An isoleucine sits on a beta strand of our target, a bacterial EthD domain-containing protein, and offers a branched, nonpolar side chain to whatever approaches. The site around it includes a loop bearing glutamine and proline, and a helical stretch where phenylalanine, methionine and leucine mix with small alanines and glycines. Our binder is a nanobody. Every structure and outcome here is computed, and nothing comes from experimental measurement.

The target sequence is: MIKVSVMYPNNPGARFDHDYYRDKHMPLVKARLGDACKYYTIDKGLAGGAPGAPATYVGMCHIFCDTVEAFAAGMGQHGKEILADIPNYTDQQPVIQISEVVVGH

The starting nanobody is: QWQLVESGGGLVQAGGSLRLSCTASGFTSRPYLEGWYRQTAGNEREWVAFILNGRRPYYADSVKGRFTISRDNAKNTVYLQMNSLKPEDTAVYYCATFLQDRGRLAFYWGQGTPVTVSS

In silico complex, binder last:
Amino acid sequence: MIKVSVMYPNNPGARFDHDYYRDKHMPLVKARLGDACKYYTIDKGLAGGAPGAPATYVGMCHIFCDTVEAFAAGMGQHGKEILADIPNYTDQQPVIQISEVVVGH
Amino acid sequence: QWQLVESGGGLVQAGGSLRLSCTASGFTSRPYLEGWYRQTAGNEREWVAFILNGRRPYYADSVKGRFTISRDNAKNTVYLQMNSLKPEDTAVYYCATFLQDRGRLAFYWGQGTPVTVSS
Repeated sequence: MIKVSVMYPNNPGARFDHDYYRDKHMPLVKARLGDACKYYTIDKGLAGGAPGAPATYVGMCHIFCDTVEAFAAGMGQHGKEILADIPNYTDQQPVIQISEVVVGH
Repeated sequence: QWQLVESGGGLVQAGGSLRLSCTASGFTSRPYLEGWYRQTAGNEREWVAFILNGRRPYYADSVKGRFTISRDNAKNTVYLQMNSLKPEDTAVYYCATFLQDRGRLAFYWGQGTPVTVSS
């Protein structure tokens, strides 16, 4: 199993519409990726690691796929539509990481 | 403006070889995924091979052991070496890339290069 993490930096004054992300964007992602997306999580940033530190990321998702191949196949079919929806909730550049899940649920 | 330009397609007999090239230009960042899809008439595009973060190759089961993906960083070019070609490999082959382009996540396609494998 692999995980695709899409993490948006917490920049003061930058737009991030959490309700759209939760209610529109991520349901679109799941609907289009279908079985390639086994499940996803959506996070709001609460705090950074140091006392009093603001969250490093304002919002993020984690998309769980059986394989990199499954993710690539889903993006090959639907990636243009999925990515075209991003301006509806943010103009920020995310940090992206693709990881192997070593211990999962 | 960015470009993805495929080349190296053509007609070849079964058992033959072709090498596809995809040259990328006009991008300022390195891709997360880059590689090849193929499409036959009336069907969805299927993935063929990818390089993850310029390092790790992945292959569809139907091409594993016959196809090799590689990249030349200096030329910003991805290659697909196709050996032991079968009539079932007949398709339009598309170069694809997943990256950040001007602050946005993007998935881009090339124009495609046709490959015909005759029996």

Numbering runs sequentially along each chain, without an antibody scheme. Mutations are always in the nanobody, and we compare each mutant with the reference, the best design so far. At the start, the nanobody's framework and CDR2 lie against the target's helical stretch, while CDR1 and CDR3 both reach that isoleucine, Ile96.

We begin with tyrosine 32 to asparagine, which is strongly disfavored by the calculation. In CDR1, Tyr32 rests against the target's Ile96. A short polar amide is probably a poor partner for that hydrocarbon, but the mutant has no reliable modelled complex to inspect. We keep the starting design.

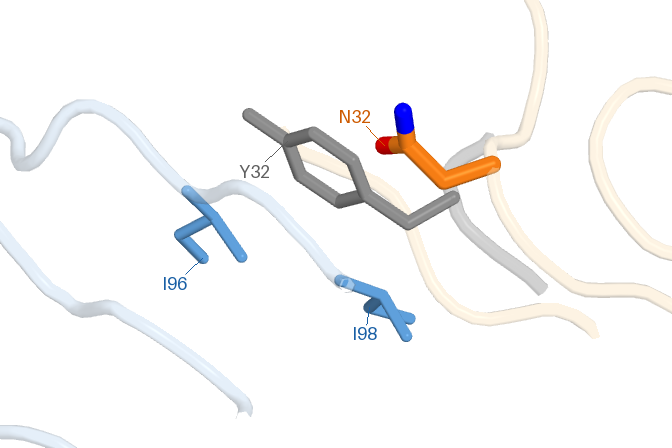
Tyrosine 32 to asparagine, with the old side chain in gray, the new one in orange, and target residues Ile96 and Ile98 in blue. Throughout, dashed lines are the polar contacts of just the one model drawn; the description keeps to bonds found in a majority of the models.

Tyrosine 59 to aspartate, phenylalanine 98 to tyrosine and glutamine 100 to leucine are together predicted to be damaging. Position 59, in CDR2, makes no lasting contact either way. In CDR3, the ring at 98 leaves the target's Phe71 and Leu83 for Met75, and Leu100 lies against target Gln93 and Pro94 without glutamine's hydrogen bonds. We cannot assign the loss to any one mutation.

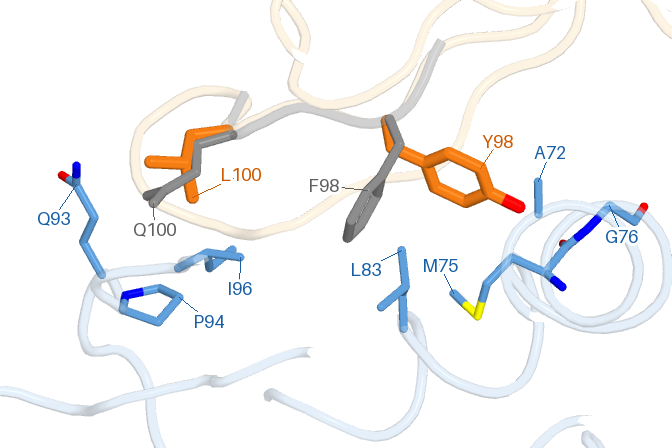
Phenylalanine 98 to tyrosine and glutamine 100 to leucine, with target Met75, Leu83, Gln93 and Pro94.

Leucine 52 to histidine, tyrosine 58 to histidine and phenylalanine 107 to tryptophan make a mutant that the calculation heavily disfavors. In the reference, CDR2's Leu52 meets target Ile98, its Tyr58 covers target Val68 and Glu69, and CDR3's Phe107 lies on target Met75 and Gly76. The mutant cannot be placed with confidence, so added polarity and added bulk both remain suspects.

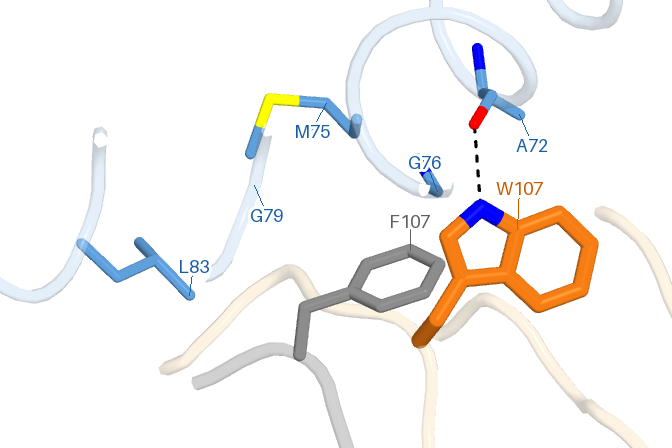
Phenylalanine 107 to tryptophan, with target Met75, Gly76, Gly79 and Leu83.

Phenylalanine 107 to arginine, alone, is predicted to be very damaging. Again no dependable complex emerges. The target's Gly76 has no side chain, so a flat ring can lie close to the helix beside Met75, and a flexible, charged arginine is presumably a poor substitute.

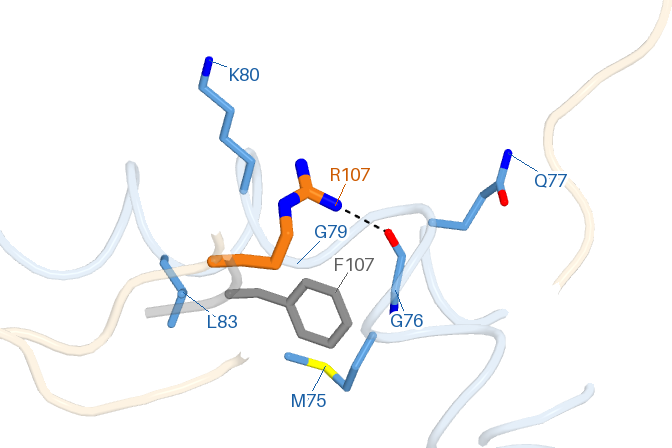
Phenylalanine 107 to arginine, with target Met75, Gly76, Gln77 and Lys80.

Tyrosine 32 to leucine is favored by the calculation. Where tyrosine touches only the target's Ile96, leucine reaches Ile98 too, and the nanobody's Phe98 now also meets Ile96. Alongside the asparagine result, this suggests that the strand suits a compact aliphatic partner. The gain comes even though the nanobody's Gln100 lets go of target Gln93 and its Tyr37 no longer leans on target Ala72. This mutant becomes the reference.

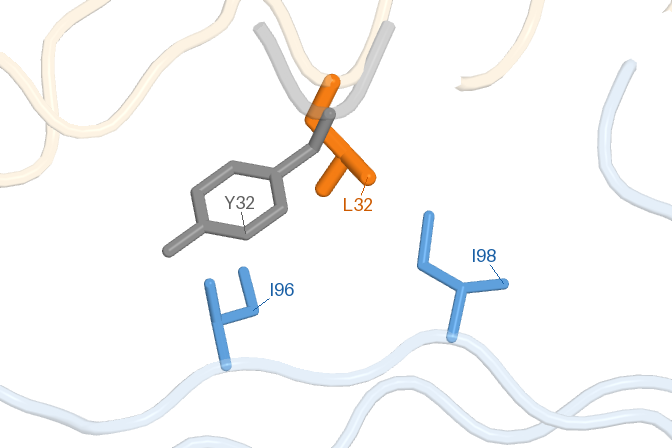
Tyrosine 32 to leucine, with target Ile96 and Ile98.

Glutamine 100 to isoleucine is predicted to be advantageous. It trades a hydrogen bond to the backbone of target Pro94 for packing against Gln93. Nearby in CDR3, Arg104 settles on target Pro87, and Leu105 exchanges target Ile86 for Val6; in CDR1, Leu33 loses target Ala72. A better overall fit of CDR3 may outweigh the lost bond. We carry Ile100 forward with Leu32.

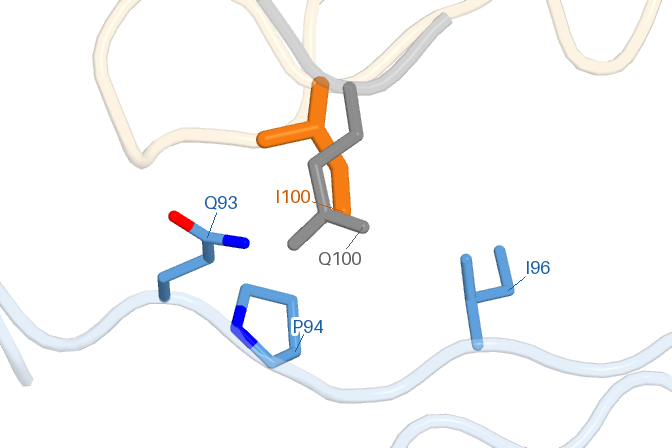
Glutamine 100 to isoleucine, with target Gln93, Pro94 and Ile96.

The calculation strongly disfavors leucine 105 to valine. Leu105 sits among the target's Val6, Leu83, Pro94 and Ile96. Valine keeps most of these and picks up Ile86, but falls short of Val6. The nanobody's Leu32 and Phe98 also lose Ile96, although Ile100 gains it, and Arg104 leaves target Pro87. Reach appears to matter here as well as nonpolar character.

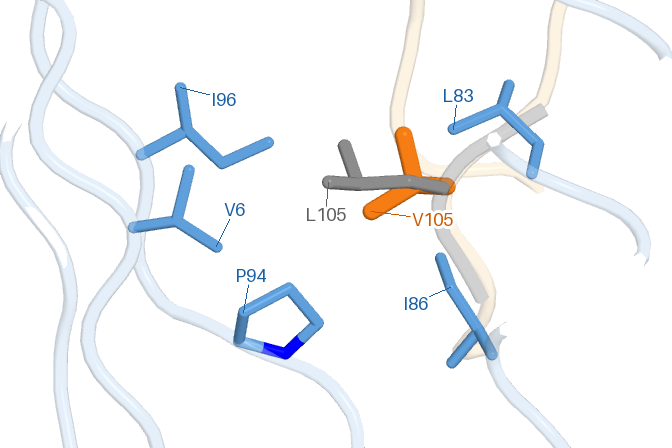
Leucine 105 to valine, with target Val6, Leu83, Ile86, Pro94 and Ile96.

Glycine 103 to isoleucine is predicted to be severely damaging. Either residue only grazes the target loop around Gln92 and Gln93, so direct contacts explain little. However, neighboring Arg104 loses target Pro87 and the salt bridge it makes in the reference with target Asp91, and the nanobody's Phe98 loses Ile96. Perhaps glycine permits a CDR3 shape that a branched residue resists.

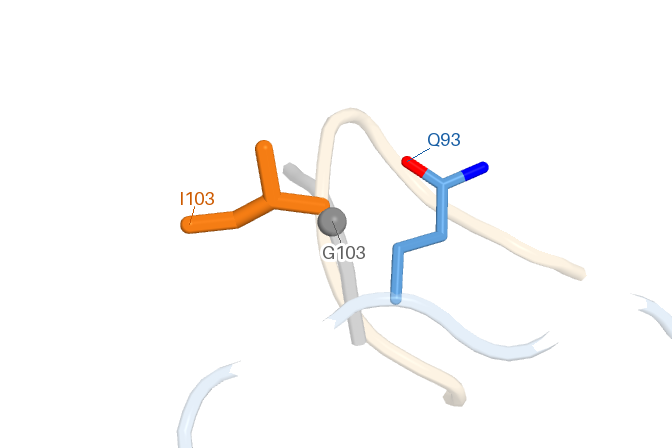
Glycine 103 to isoleucine, with target Gln93.

Phenylalanine 107 to glycine is sharply disfavored by the calculation. Without the ring, this position abandons target Met75 and Gly76 and merely brushes Leu83. The framework's Trp109 gains a hydrogen bond to the Gly76 backbone and contact with target Gly79, but within CDR3, Phe98 loses target Phe71 and Ile96, and Leu105 loses Val6. The ring may therefore brace its neighbors while covering the helix.

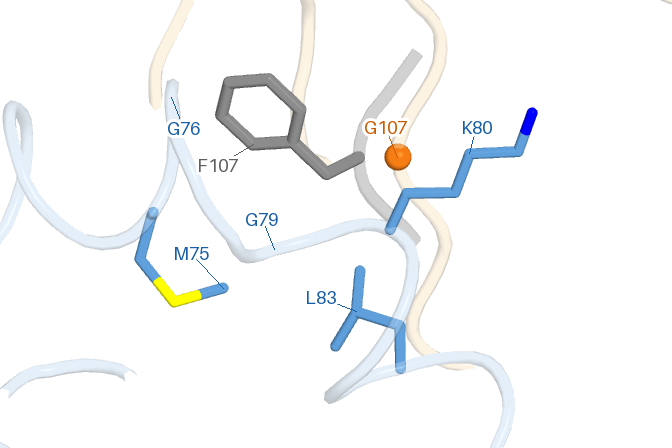
Phenylalanine 107 to glycine, with target Met75, Gly76, Gly79 and Leu83.

Now take arginine 104 to histidine, which is predicted to be highly damaging. Arginine lies along target Pro87 and pairs its positive charge with Asp91. Histidine, shorter and mostly neutral, only skims Asp91, so the missing length, the missing charge or both could be responsible.

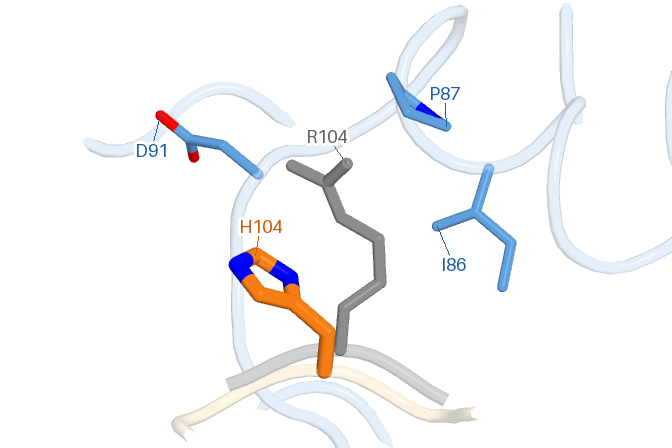
Arginine 104 to histidine, with target Ile86, Pro87 and Asp91.

Arginine 104 to lysine is also strongly disfavored by the calculation. Lysine keeps the charge yet holds neither Pro87 nor Asp91, and the nanobody's Leu105 shifts from target Val6 to Ile86. Charge alone seems insufficient. Arginine's longer reach and broad, flat guanidinium group probably count too.

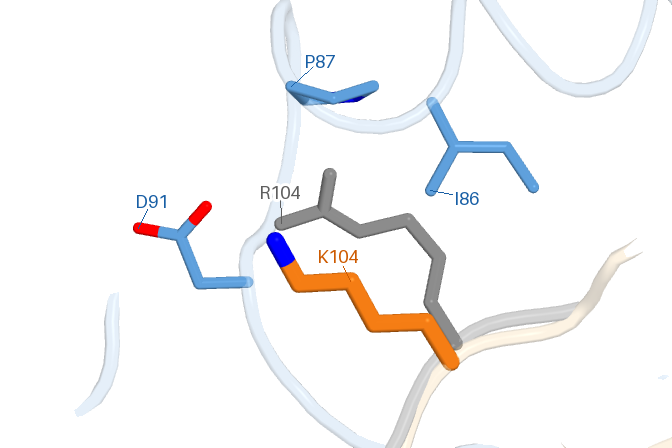
Arginine 104 to lysine, with target Ile86, Pro87 and Asp91.

Combining phenylalanine 98 to tyrosine, glycine 103 to valine and leucine 105 to methionine is predicted to be very damaging. In the reference, Phe98 touches target Phe71, Met75, Leu83 and Ile96, sharing Leu83 and Ile96 with Leu105. These mutations may disturb that cluster and stiffen the loop, but they come together and yield no trustworthy complex, so we cannot separate their effects.

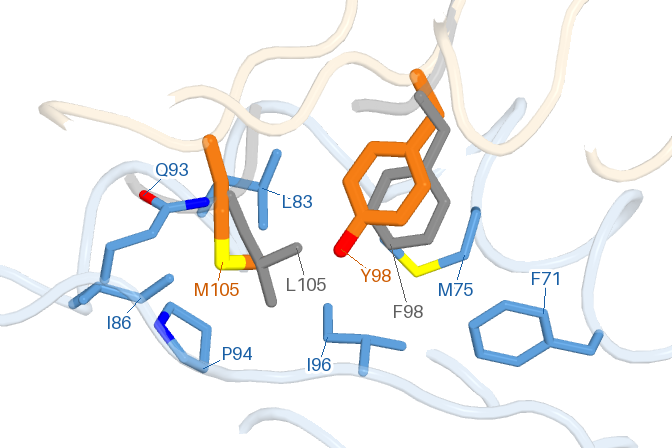
Leucine 105 to methionine and phenylalanine 98 to tyrosine, with target Phe71, Met75, Leu83, Pro94 and Ile96.

By itself, phenylalanine 98 to leucine is heavily disfavored by the calculation. Leucine makes only glancing contact with target Phe71, Met75 and Leu83 and misses Ile96, while the nanobody's Leu105 loses target Val6 and Pro94. The broad aromatic ring seems needed to span the space between helices and strand.

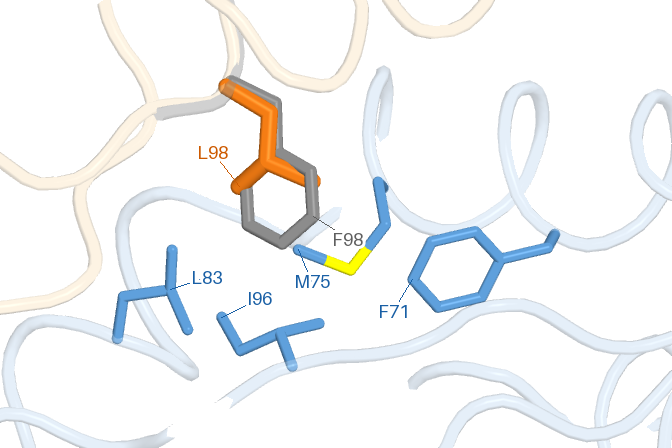
Phenylalanine 98 to leucine, with target Phe71, Met75, Leu83 and Ile96.

Phenylalanine 98 to arginine, isoleucine 100 to glutamate and arginine 104 to glutamate are jointly predicted to be severely damaging. No convincing bound arrangement appears. Charges replace the nonpolar groups facing target Phe71 and Gln93, and an acid replaces the partner of target Asp91. Any of these could contribute.

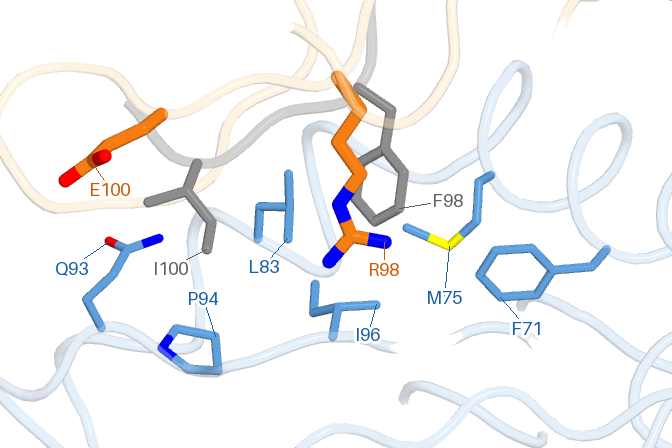
Phenylalanine 98 to arginine and isoleucine 100 to glutamate, with target Phe71, Met75, Leu83, Gln93 and Ile96.

In CDR2, asparagine 53 to serine, arginine 56 to threonine and proline 57 to leucine are together favored by the calculation. None of these positions touches the target consistently, before or after. In the framework, a hydrogen bond to target Gln77 passes from the backbone of Arg45 to Glu44. The contacts do not really explain the gain, and all three mutations enter the reference as a group.

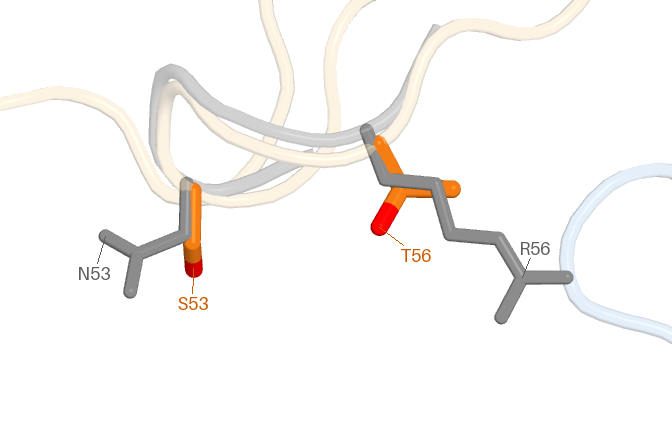
Asparagine 53 to serine and arginine 56 to threonine, with no target residue near enough to draw.

Leucine 32 to tyrosine, serine 53 to asparagine and isoleucine 100 to glutamine, each a return to the starting residue, are together predicted to be very damaging. Gln100 recovers its hydrogen bonds to target Gln93 and the Pro94 backbone, and Arg45 its bond to target Gln77. Yet on the target's strands, Ile98 loses contact with position 32, Ile96 with Phe98, and Val6 with Leu105. This suggests that the nonpolar packing is worth more here than the restored bonds, and the reference stays.

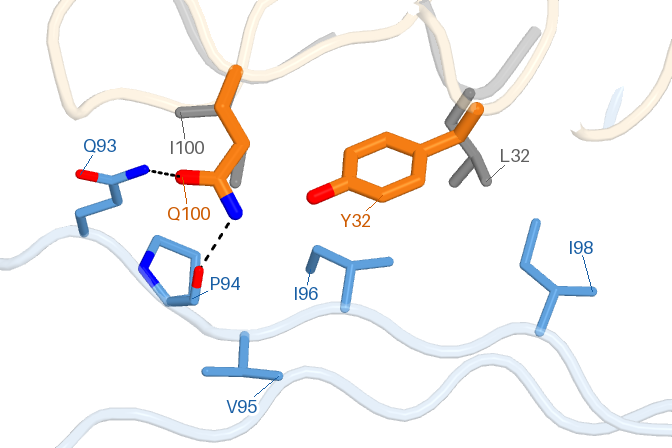
Isoleucine 100 to glutamine and leucine 32 to tyrosine, with target Gln93, Pro94, Ile96 and Ile98.

The best design overall thus carries Leu32, Ser53, Thr56, Leu57 and Ile100. The calculation strongly favors it over the start, and its interface is modelled with confidence.

Its sequence is: QWQLVESGGGLVQAGGSLRLSCTASGFTSRPLLEGWYRQTAGNEREWVAFILSGRTLYYADSVKGRFTISRDNAKNTVYLQMNSLKPEDTAVYYCATFLIDRGRLAFYWGQGTPVTVSS

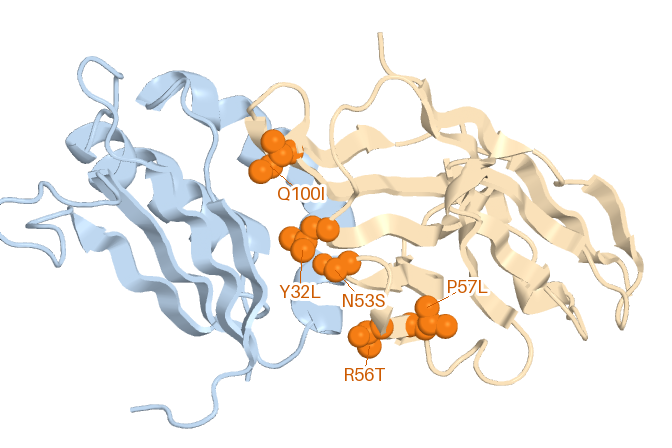
The whole final complex, with the target in pale blue, the nanobody in pale orange, and side chains that differ from the start as orange spheres.

So what does this target want? The predictions favor closely fitted nonpolar side chains on the binder: phenylalanine at 98 against target Phe71, Met75, Leu83 and Ile96, leucine at 105 reaching target Val6, and phenylalanine at 107 over target Met75 and Gly76. They prefer leucine at 32 for the strand's isoleucines, and isoleucine at 100 for the adjoining loop. They also favor keeping glycine at 103 and arginine at 104, which still lies on target Pro87, although its salt bridge is not among the final design's contacts.

Around this core, the nanobody's Leu33, Tyr37, Trp47, Phe50, Tyr58 and Trp109 cover the helical stretch and Glu44 bonds to target Gln77, though none is tested alone. What the predictions advise against is shortening the core CDR3 side chains, putting polar or charged groups against the nonpolar patch, and adding bulk at 103. Even exchanges that look conservative, such as leucine to valine at 105 or arginine to lysine at 104, are predicted to cost a great deal.